# Reading a minibinder's interface with a Streptomyces monooxygenase

The starting design was a 75-residue helical minibinder that laid its third helix across the strands and helices of a Streptomyces antibiotic biosynthesis monooxygenase family protein. Every structure and outcome here was computed, with no experiment behind it.

Target sequence: MALTRLITAAFDVDGPERQRSFTDAVIAAQPKEGGHPGAISAHFLHSADGGRVLLYTEWTSIEAHQEAAEAGHHDKGHEIFAATPGVRPTGGGRYHLHRSLPLPRP

Starting binder: MSESEKEEEEEELEEFLAQFEEFAKEFLKKVKSEKLKKILKEFKEEVKKLTPEEFSENEGYYEFKMMRFKLLIQN

Computed backbone of the complex, before any changes:
Amino acid sequence: MALTRLITAAFDVDGPERQRSFTDAVIAAQPKEGGHPGAISAHFLHSADGGRVLLYTEWTSIEAHQEAAEAGHHDKGHEIFAATPGVRPTGGGRYHLHRSLPLPRP
Amino acid sequence: MSESEKEEEEEELEEFLAQFEEFAKEFLKKVKSEKLKKILKEFKEEVKKLTPEEFSENEGYYEFKMMRFKLLIQN
Repeated sequence: MALTRLITAAFDVDGPERQRSFTDAVIAAQPKEGGHPGAISAHFLHSADGGRVLLYTEWTSIEAHQEAAEAGHHDKGHEIFAATPGVRPTGGGRYHLHRSLPLPRP
Repeated sequence: MSESEKEEEEEELEEFLAQFEEFAKEFLKKVKSEKLKKILKEFKEEVKKLTPEEFSENEGYYEFKMMRFKLLIQN
């Protein structure tokens, strides 16, 4: 079984309106059909304090992520950042899933 | 725009370009994909043309692009 890879990207943003507008713009830029077959999921998170965004994606492999980047799956970054000023990337990471542990229901 | 603000913008771009140049050497050494190398080289030419004002107005985008390249070579 191939190990899932997680790619994260974190951002500081200028308040809750920007959390919403930035993540909505990123979501709108996702392919509606024909995404890379190794792209499993995308998650778009707003911090509770209104000042940060966390994006993360799940991939079947590092190679799938690299293939998606090589294909040039339409880079809408200029458009997104132009429409949502006040968003500052703070870092990202590549992880592999060690274990998922379902917790017992009460 | 004040003279102090222009100096800050120049400094920010110079710092970004220095970080990018150092990173680009590592990227080209570690990456085997010719397509990814071409994509990086195209971005390199784009950032070399930036004025400090253009960088300041689009800082998030350029920082995000560099972050995405870094994620492609992280082990």

Along that helix, the binder's Tyr61 lay against target Gly77, His78 and Phe81, while Phe64 met target Phe11 and Phe81. Glu63, Met67 and Ile71's predecessor in no way differed from ordinary helical side chains in their placement, resting on the target's strands. Leu72 touched target His65, Gln66 and Ala69, and Gln74 hydrogen-bonded to target Arg94. To one side, the binder's Ser33, Lys35 and Leu36 gathered around target Glu70. Throughout, residues belong to the binder unless marked as the target's.

## Mutant 1

With isoleucine in place of Ser33 and alanine in place of Gln74, predicted binding came out weaker than for the starting design, which remained the running best. Ile33 touched target Gln66 but had no hydroxyl to offer target Glu70. Ala74 kept only a backbone hydrogen bond to target Arg94. Either loss could have mattered.

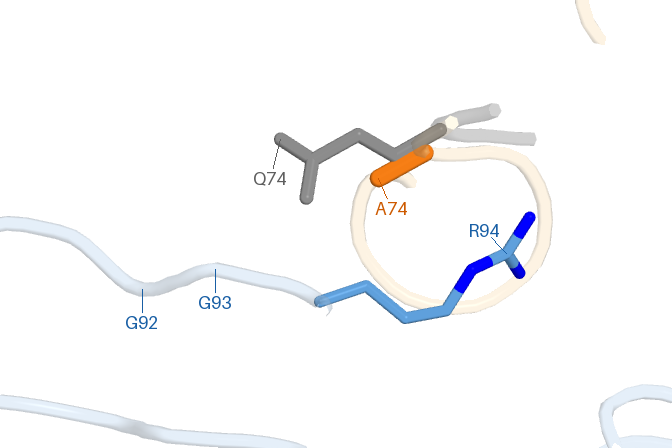
Alanine (orange) in place of Gln74 (gray), beside target Gly92, Gly93 and Arg94 (blue). In every panel, a dashed line is a polar contact in that particular model; some don't hold up in repeat predictions, and the text doesn't count them.

## Mutant 2

Histidine in place of Asn58 and arginine in place of Lys65 left modelled binding about as it was. His58 settled against target His78, which asparagine had only grazed, while Arg65 lost a faint contact with target Asp75. The pair was not kept.

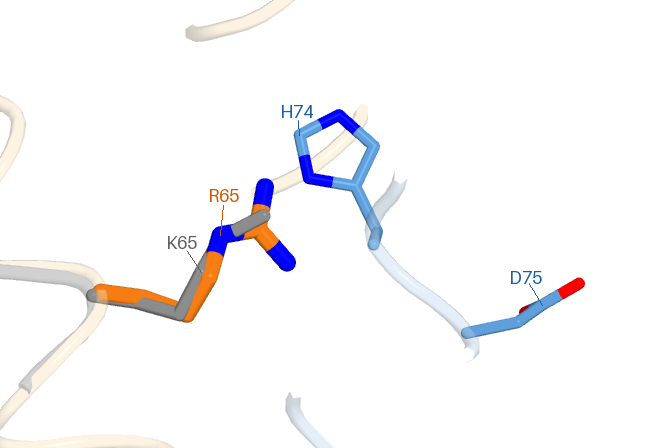
Arginine in place of Lys65, with target His74 and Asp75.

## Mutant 3

With valine in place of Leu36 and asparagine in place of Leu71, the binder was predicted to rank far below the running best. No reliable placement emerged. Leu71 had covered target Ile7, Gly92 and Gly93, plausibly a poor home for an amide, though shortening Leu36 may also have hurt.

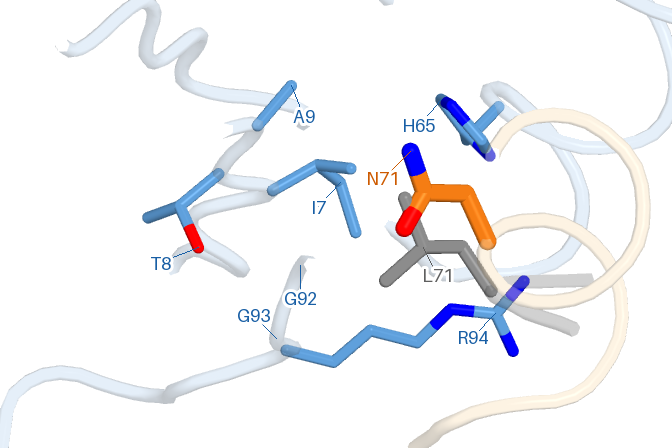
Asparagine in place of Leu71, with target Ile7, Gly92, Gly93 and Arg94.

## Mutant 4

With lysine in place of Ser33 and threonine in place of Tyr61, computed binding came out much weaker than for the running best. The complex could not be modelled with confidence. Losing the serine's bond to target Glu70, or the broad ring against target His78 and Phe81, might account for that.

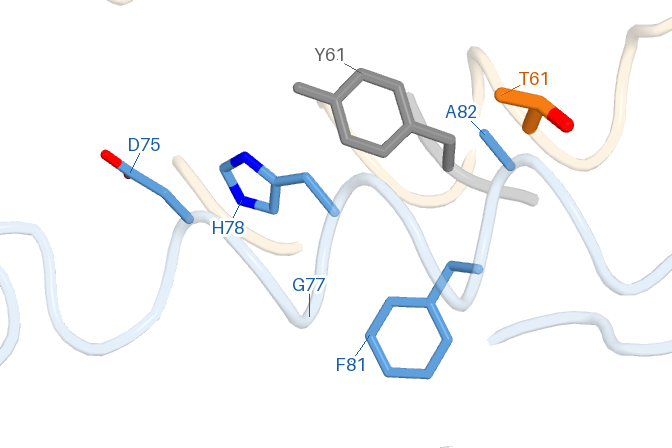
Threonine in place of Tyr61, with target Gly77, His78 and Phe81.

## Mutant 5

Histidine in place of Asn58 and isoleucine in place of Leu71 strengthened predicted binding, and both entered the running best. His58 leaned on target His78. Ile71 still covered target Ile7, Gly92 and Gly93, although its backbone bond to target Arg94 disappeared. Ring contact and a branched hydrophobe may each have helped; neither was tested alone.

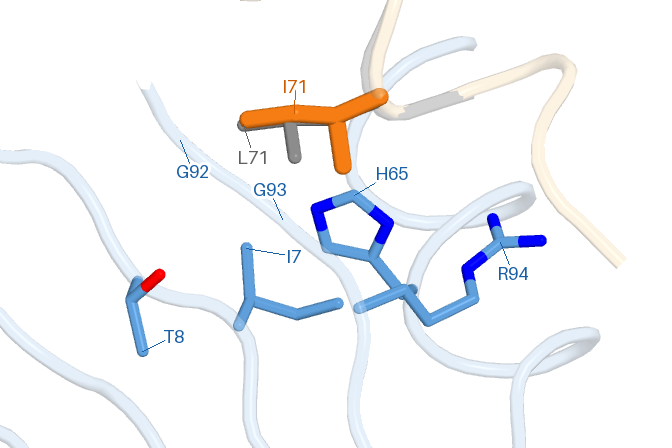
Isoleucine in place of Leu71, with target Ile7, Gly92, Gly93 and Arg94.

## Mutant 6

With arginine in place of Lys35 and tyrosine in place of Gly60, the binder's predicted rank fell far below the running best. Arg35 gained a hydrogen bond to the backbone of target Glu70, and Tyr60 reached target Phe81, Arg88 and Pro89. However, Glu63 left target Pro89 and Met67 left target Phe11, suggesting that the bulky ring crowded its neighbours.

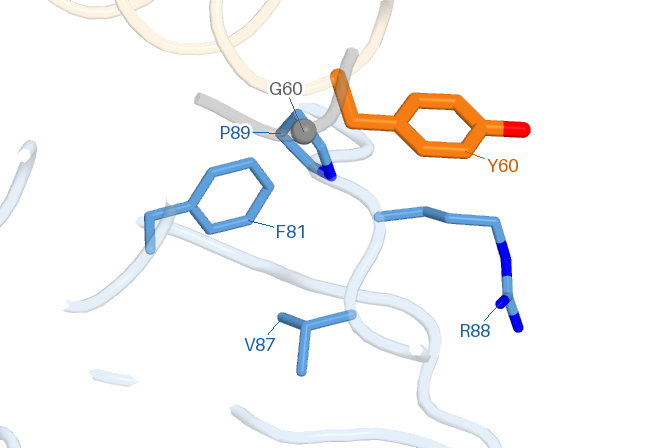
Tyrosine in place of Gly60, with target Phe81, Val87, Arg88 and Pro89.

## Mutant 7

With valine in place of Leu36 and histidine in place of Tyr61, modelled binding came out far weaker than for the running best. Val36 no longer reached target Gln66 or Ala69. His61 kept the tyrosine's partners and added a hydrogen bond to the backbone of target His78. Reduced nonpolar surface at either position may have outweighed that gain.

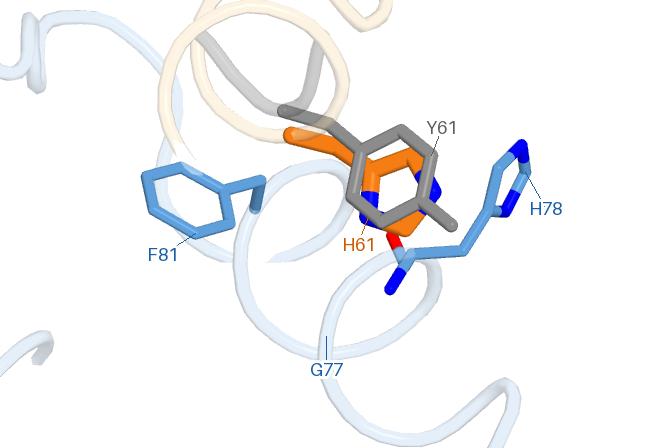
Histidine in place of Tyr61, with target Gly77, His78 and Phe81.

## Mutant 8

Histidine in place of Tyr62 and arginine in place of Met67 sharply weakened predicted binding, leaving no trustworthy bound arrangement. Tyr62 had only brushed target His78, whereas Met67 had nestled among target Ala9, Phe11, Pro89, Gly91 and Gly92. A charge on that nonpolar patch was a plausible, unproven cause.

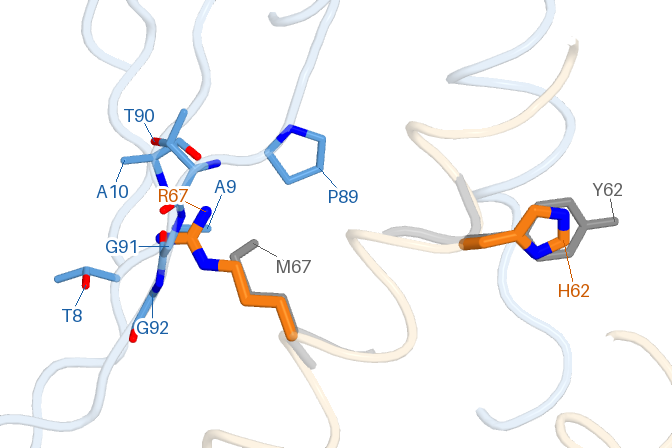
Arginine in place of Met67 and histidine in place of Tyr62, overlaid on the earlier design's pose, with target Ala9, Pro89 and Gly91.

## Mutant 9

With glutamine in place of Glu42 and valine in place of Leu72, the binder was expected to rank below the running best. Gln42 hardly reached target Glu70. Val72 exchanged target Ala69 for target Ile62 and Gln66, adding a backbone bond to target Arg94. Meanwhile Ser33 and Lys35 lost target Glu70, and Leu36 lost target Ala69, so that flank appeared to loosen.

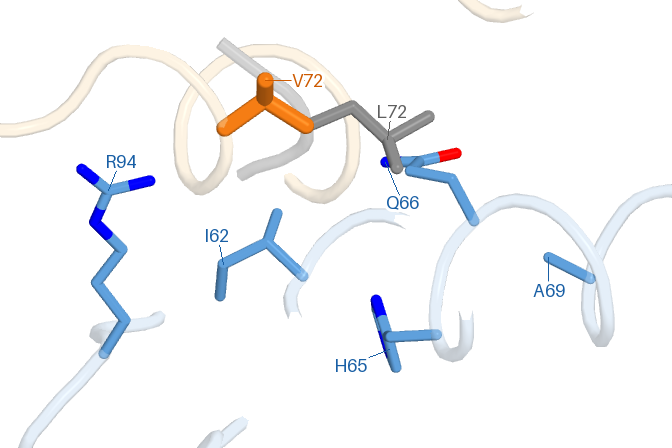
Valine in place of Leu72, with target Ile62, Gln66, Ala69 and Arg94.

## Mutant 10

With serine in place of Phe64 and lysine in place of Gln74, computed binding came out far weaker than for the running best. The binder's position became uncertain. Serine presumably could not fill the ring's space against target Phe11 and Phe81, but Gln74's bonding to target Arg94 was also at stake.

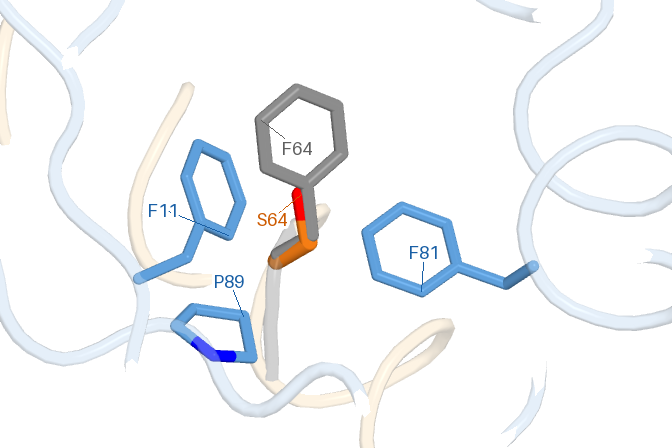
Serine in place of Phe64, overlaid on the earlier design's pose, with target Phe11, Phe81 and Pro89.

## Mutant 11

Arginine in place of both Glu59 and Lys65 strengthened modelled binding, giving a new running best. Arg59 lay against target Arg88 despite their like charges, and Glu63 formed a salt bridge with that same target residue. Arg65 gave up the bridge that lysine had by then made to target Asp75. The new pairing may have outweighed those costs, though neither mutation was isolated.

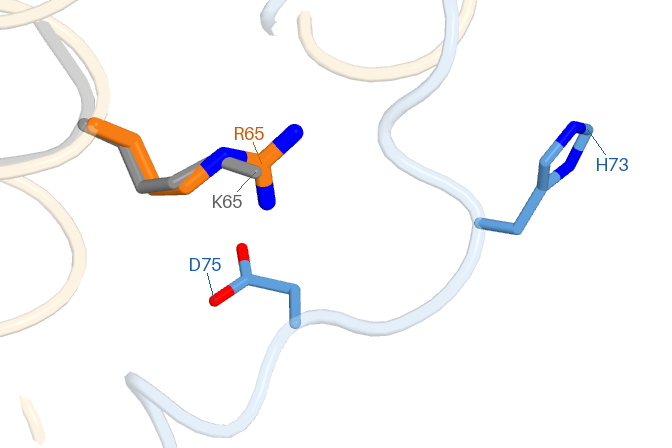
Arginine in place of Lys65, with target His73 and Asp75.

## Mutant 12

With alanine in place of Arg59 and aspartate in place of Gly60, the prediction put the binder far below the running best. No convincing complex formed. Alanine was probably too short to reach target Arg88, while aspartate may have forced bulk and charge toward target Phe81, Val87 and Pro89.

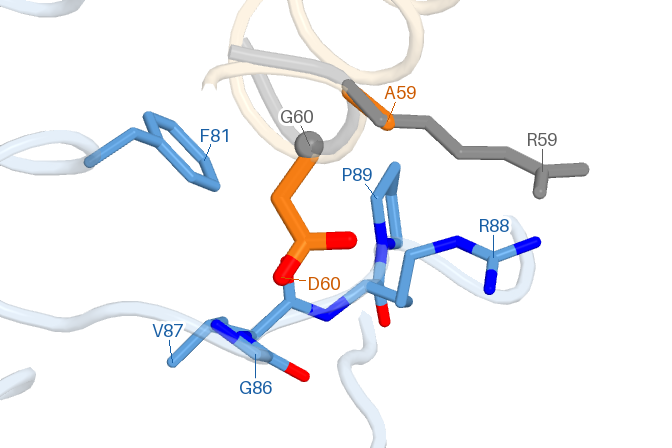
Aspartate in place of Gly60 and alanine in place of Arg59, overlaid on the earlier design's pose, with target Phe81, Val87, Arg88 and Pro89.

## Mutant 13

With lysine in place of Glu11 and leucine in place of Met67, predicted binding came out about equal to the running best, which was retained. Position 11 stayed off the interface. Leu67 held target Gly91 and traded target Ala9 and Pro89 for target Gly92. Phe64 took up contact with target Pro89, perhaps compensating.

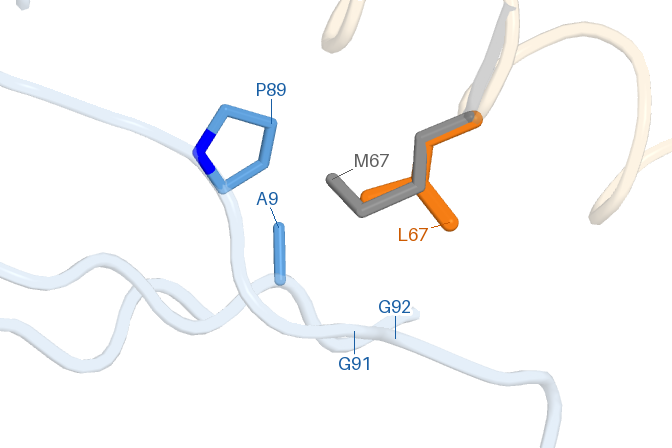
Leucine in place of Met67, with target Ala9, Pro89, Gly91 and Gly92.

## Mutant 14

Isoleucine in place of Ser33 and alanine in place of Ile71 greatly weakened computed binding. The hydrogen bond to target Glu70 vanished again, and Ala71 lost target Ile7, Gly92 and Gly93, merely skimming target Arg94. A methyl group seemed too small to cover this stretch of sheet, although both losses could have contributed.

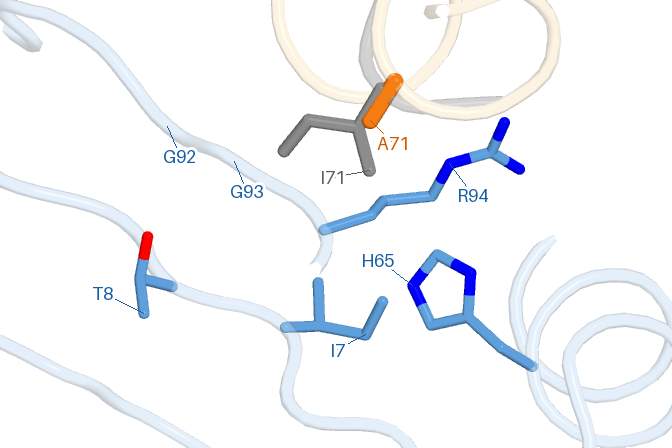
Alanine in place of Ile71, with target Ile7, Gly92, Gly93 and Arg94.

## Mutant 15

With glutamine in place of Ile39 and alanine in place of Leu72, the binder was predicted to rank far below the running best. Gln39 still touched target Glu70. Ala72 gained a backbone bond to target Arg94, but both it and Leu36 lost target Ala69, and Lys35 left target Glu70. This echoed the loosening seen with Val72.

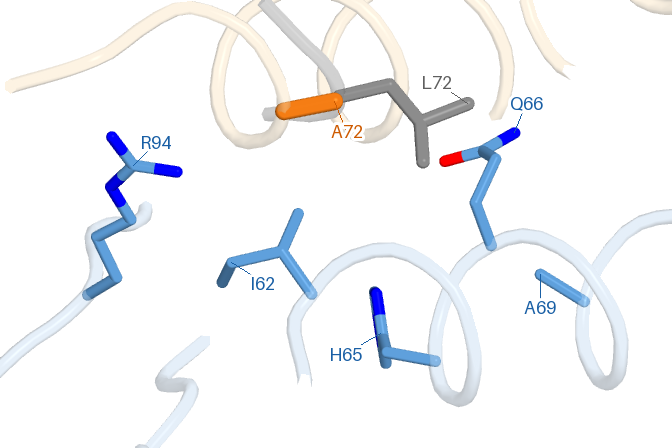
Alanine in place of Leu72, with target His65, Gln66, Ala69 and Arg94.

## Mutant 16

With isoleucine in place of Tyr61 and aspartate in place of Glu63, modelled binding came out much weaker than for the running best. Ile61 kept target His78 and Phe81 but lost target Gly77. Asp63, one methylene shorter, no longer bridged to target Arg88, and Arg59 stopped packing there. Extra contacts from Phe64 and Met67 apparently did not compensate.

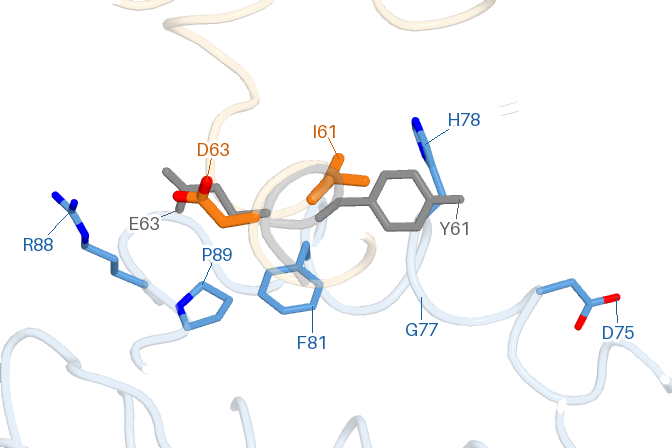
Isoleucine in place of Tyr61 and aspartate in place of Glu63, with target Gly77, His78, Phe81 and Arg88.

## Mutant 17

Serine in place of Tyr61 and glutamine in place of Glu63 weakened predicted binding. Neutral Gln63 lost the salt bridge to target Arg88, and Arg59 withdrew too. Ser61 kept the tyrosine's partners and hydrogen-bonded to the side chain and backbone of target His78, which may have made this loss milder than the previous mutant's.

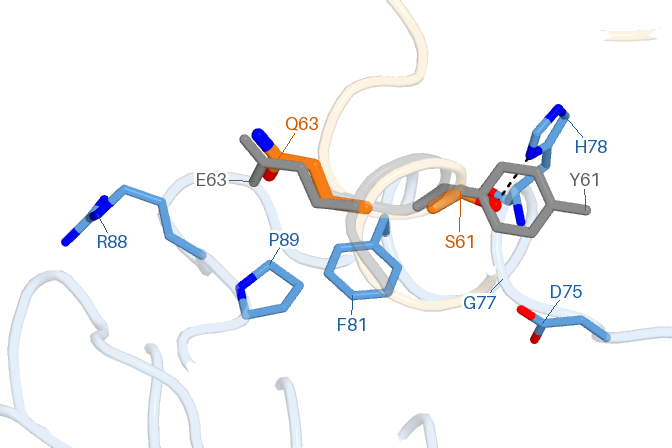
Serine in place of Tyr61 and glutamine in place of Glu63, with target Gly77, His78, Phe81 and Arg88.

## Mutant 18

With arginine in place of Glu63 and alanine in place of Leu72, the binder's computed rank fell far below the running best. Arg63 lost the bridge to target Arg88, possibly repelled, and Ala72 again traded target Ala69 for a backbone bond to target Arg94. The binder shifted and found new contacts, but Ser33 and Lys35 released target Glu70, and Leu36 left target Ala69.

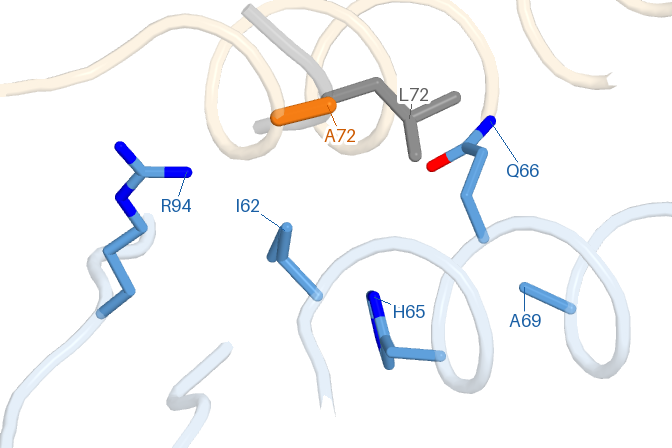
Alanine in place of Leu72, with target Ile62, Gln66, Ala69 and Arg94.

## What the target wants

The overall best was mutant 11, carrying His58, Arg59, Arg65 and Ile71. Its interface was modelled confidently, and its predicted binding was far better than the starting design's.

Final binder: MSESEKEEEEEELEEFLAQFEEFAKEFLKKVKSEKLKKILKEFKEEVKKLTPEEFSEHRGYYEFRMMRFKILIQN

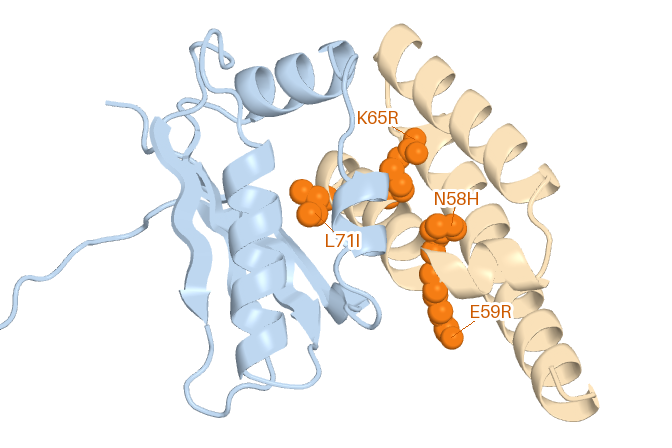
The whole final complex, with the target pale blue, the binder pale orange and side chains that differ from the start as orange spheres.

Since mutations came in pairs, the preferences of single positions remain inferences. The predictions favored a largely hydrophobic face on the third helix: Tyr61 against target His78 and Phe81, Phe64 against target Phe11 and Phe81, methionine or leucine at 67, and isoleucine or leucine at 71 over the target's glycine-rich strand. Leu72 and Leu36 seemed to need their full length to reach target Ala69.

Around that core, they favored glutamate at 63 paired with target Arg88, Arg59 alongside, His58 against target His78, and hydrogen bonds from Ser33 to target Glu70 and from Gln74 to target Arg94. They disfavored bulk or charge at Gly60, replacing Tyr61, and small or polar residues at the hydrophobic anchors. An added hydrogen bond did not rescue predicted binding when established contacts were lost.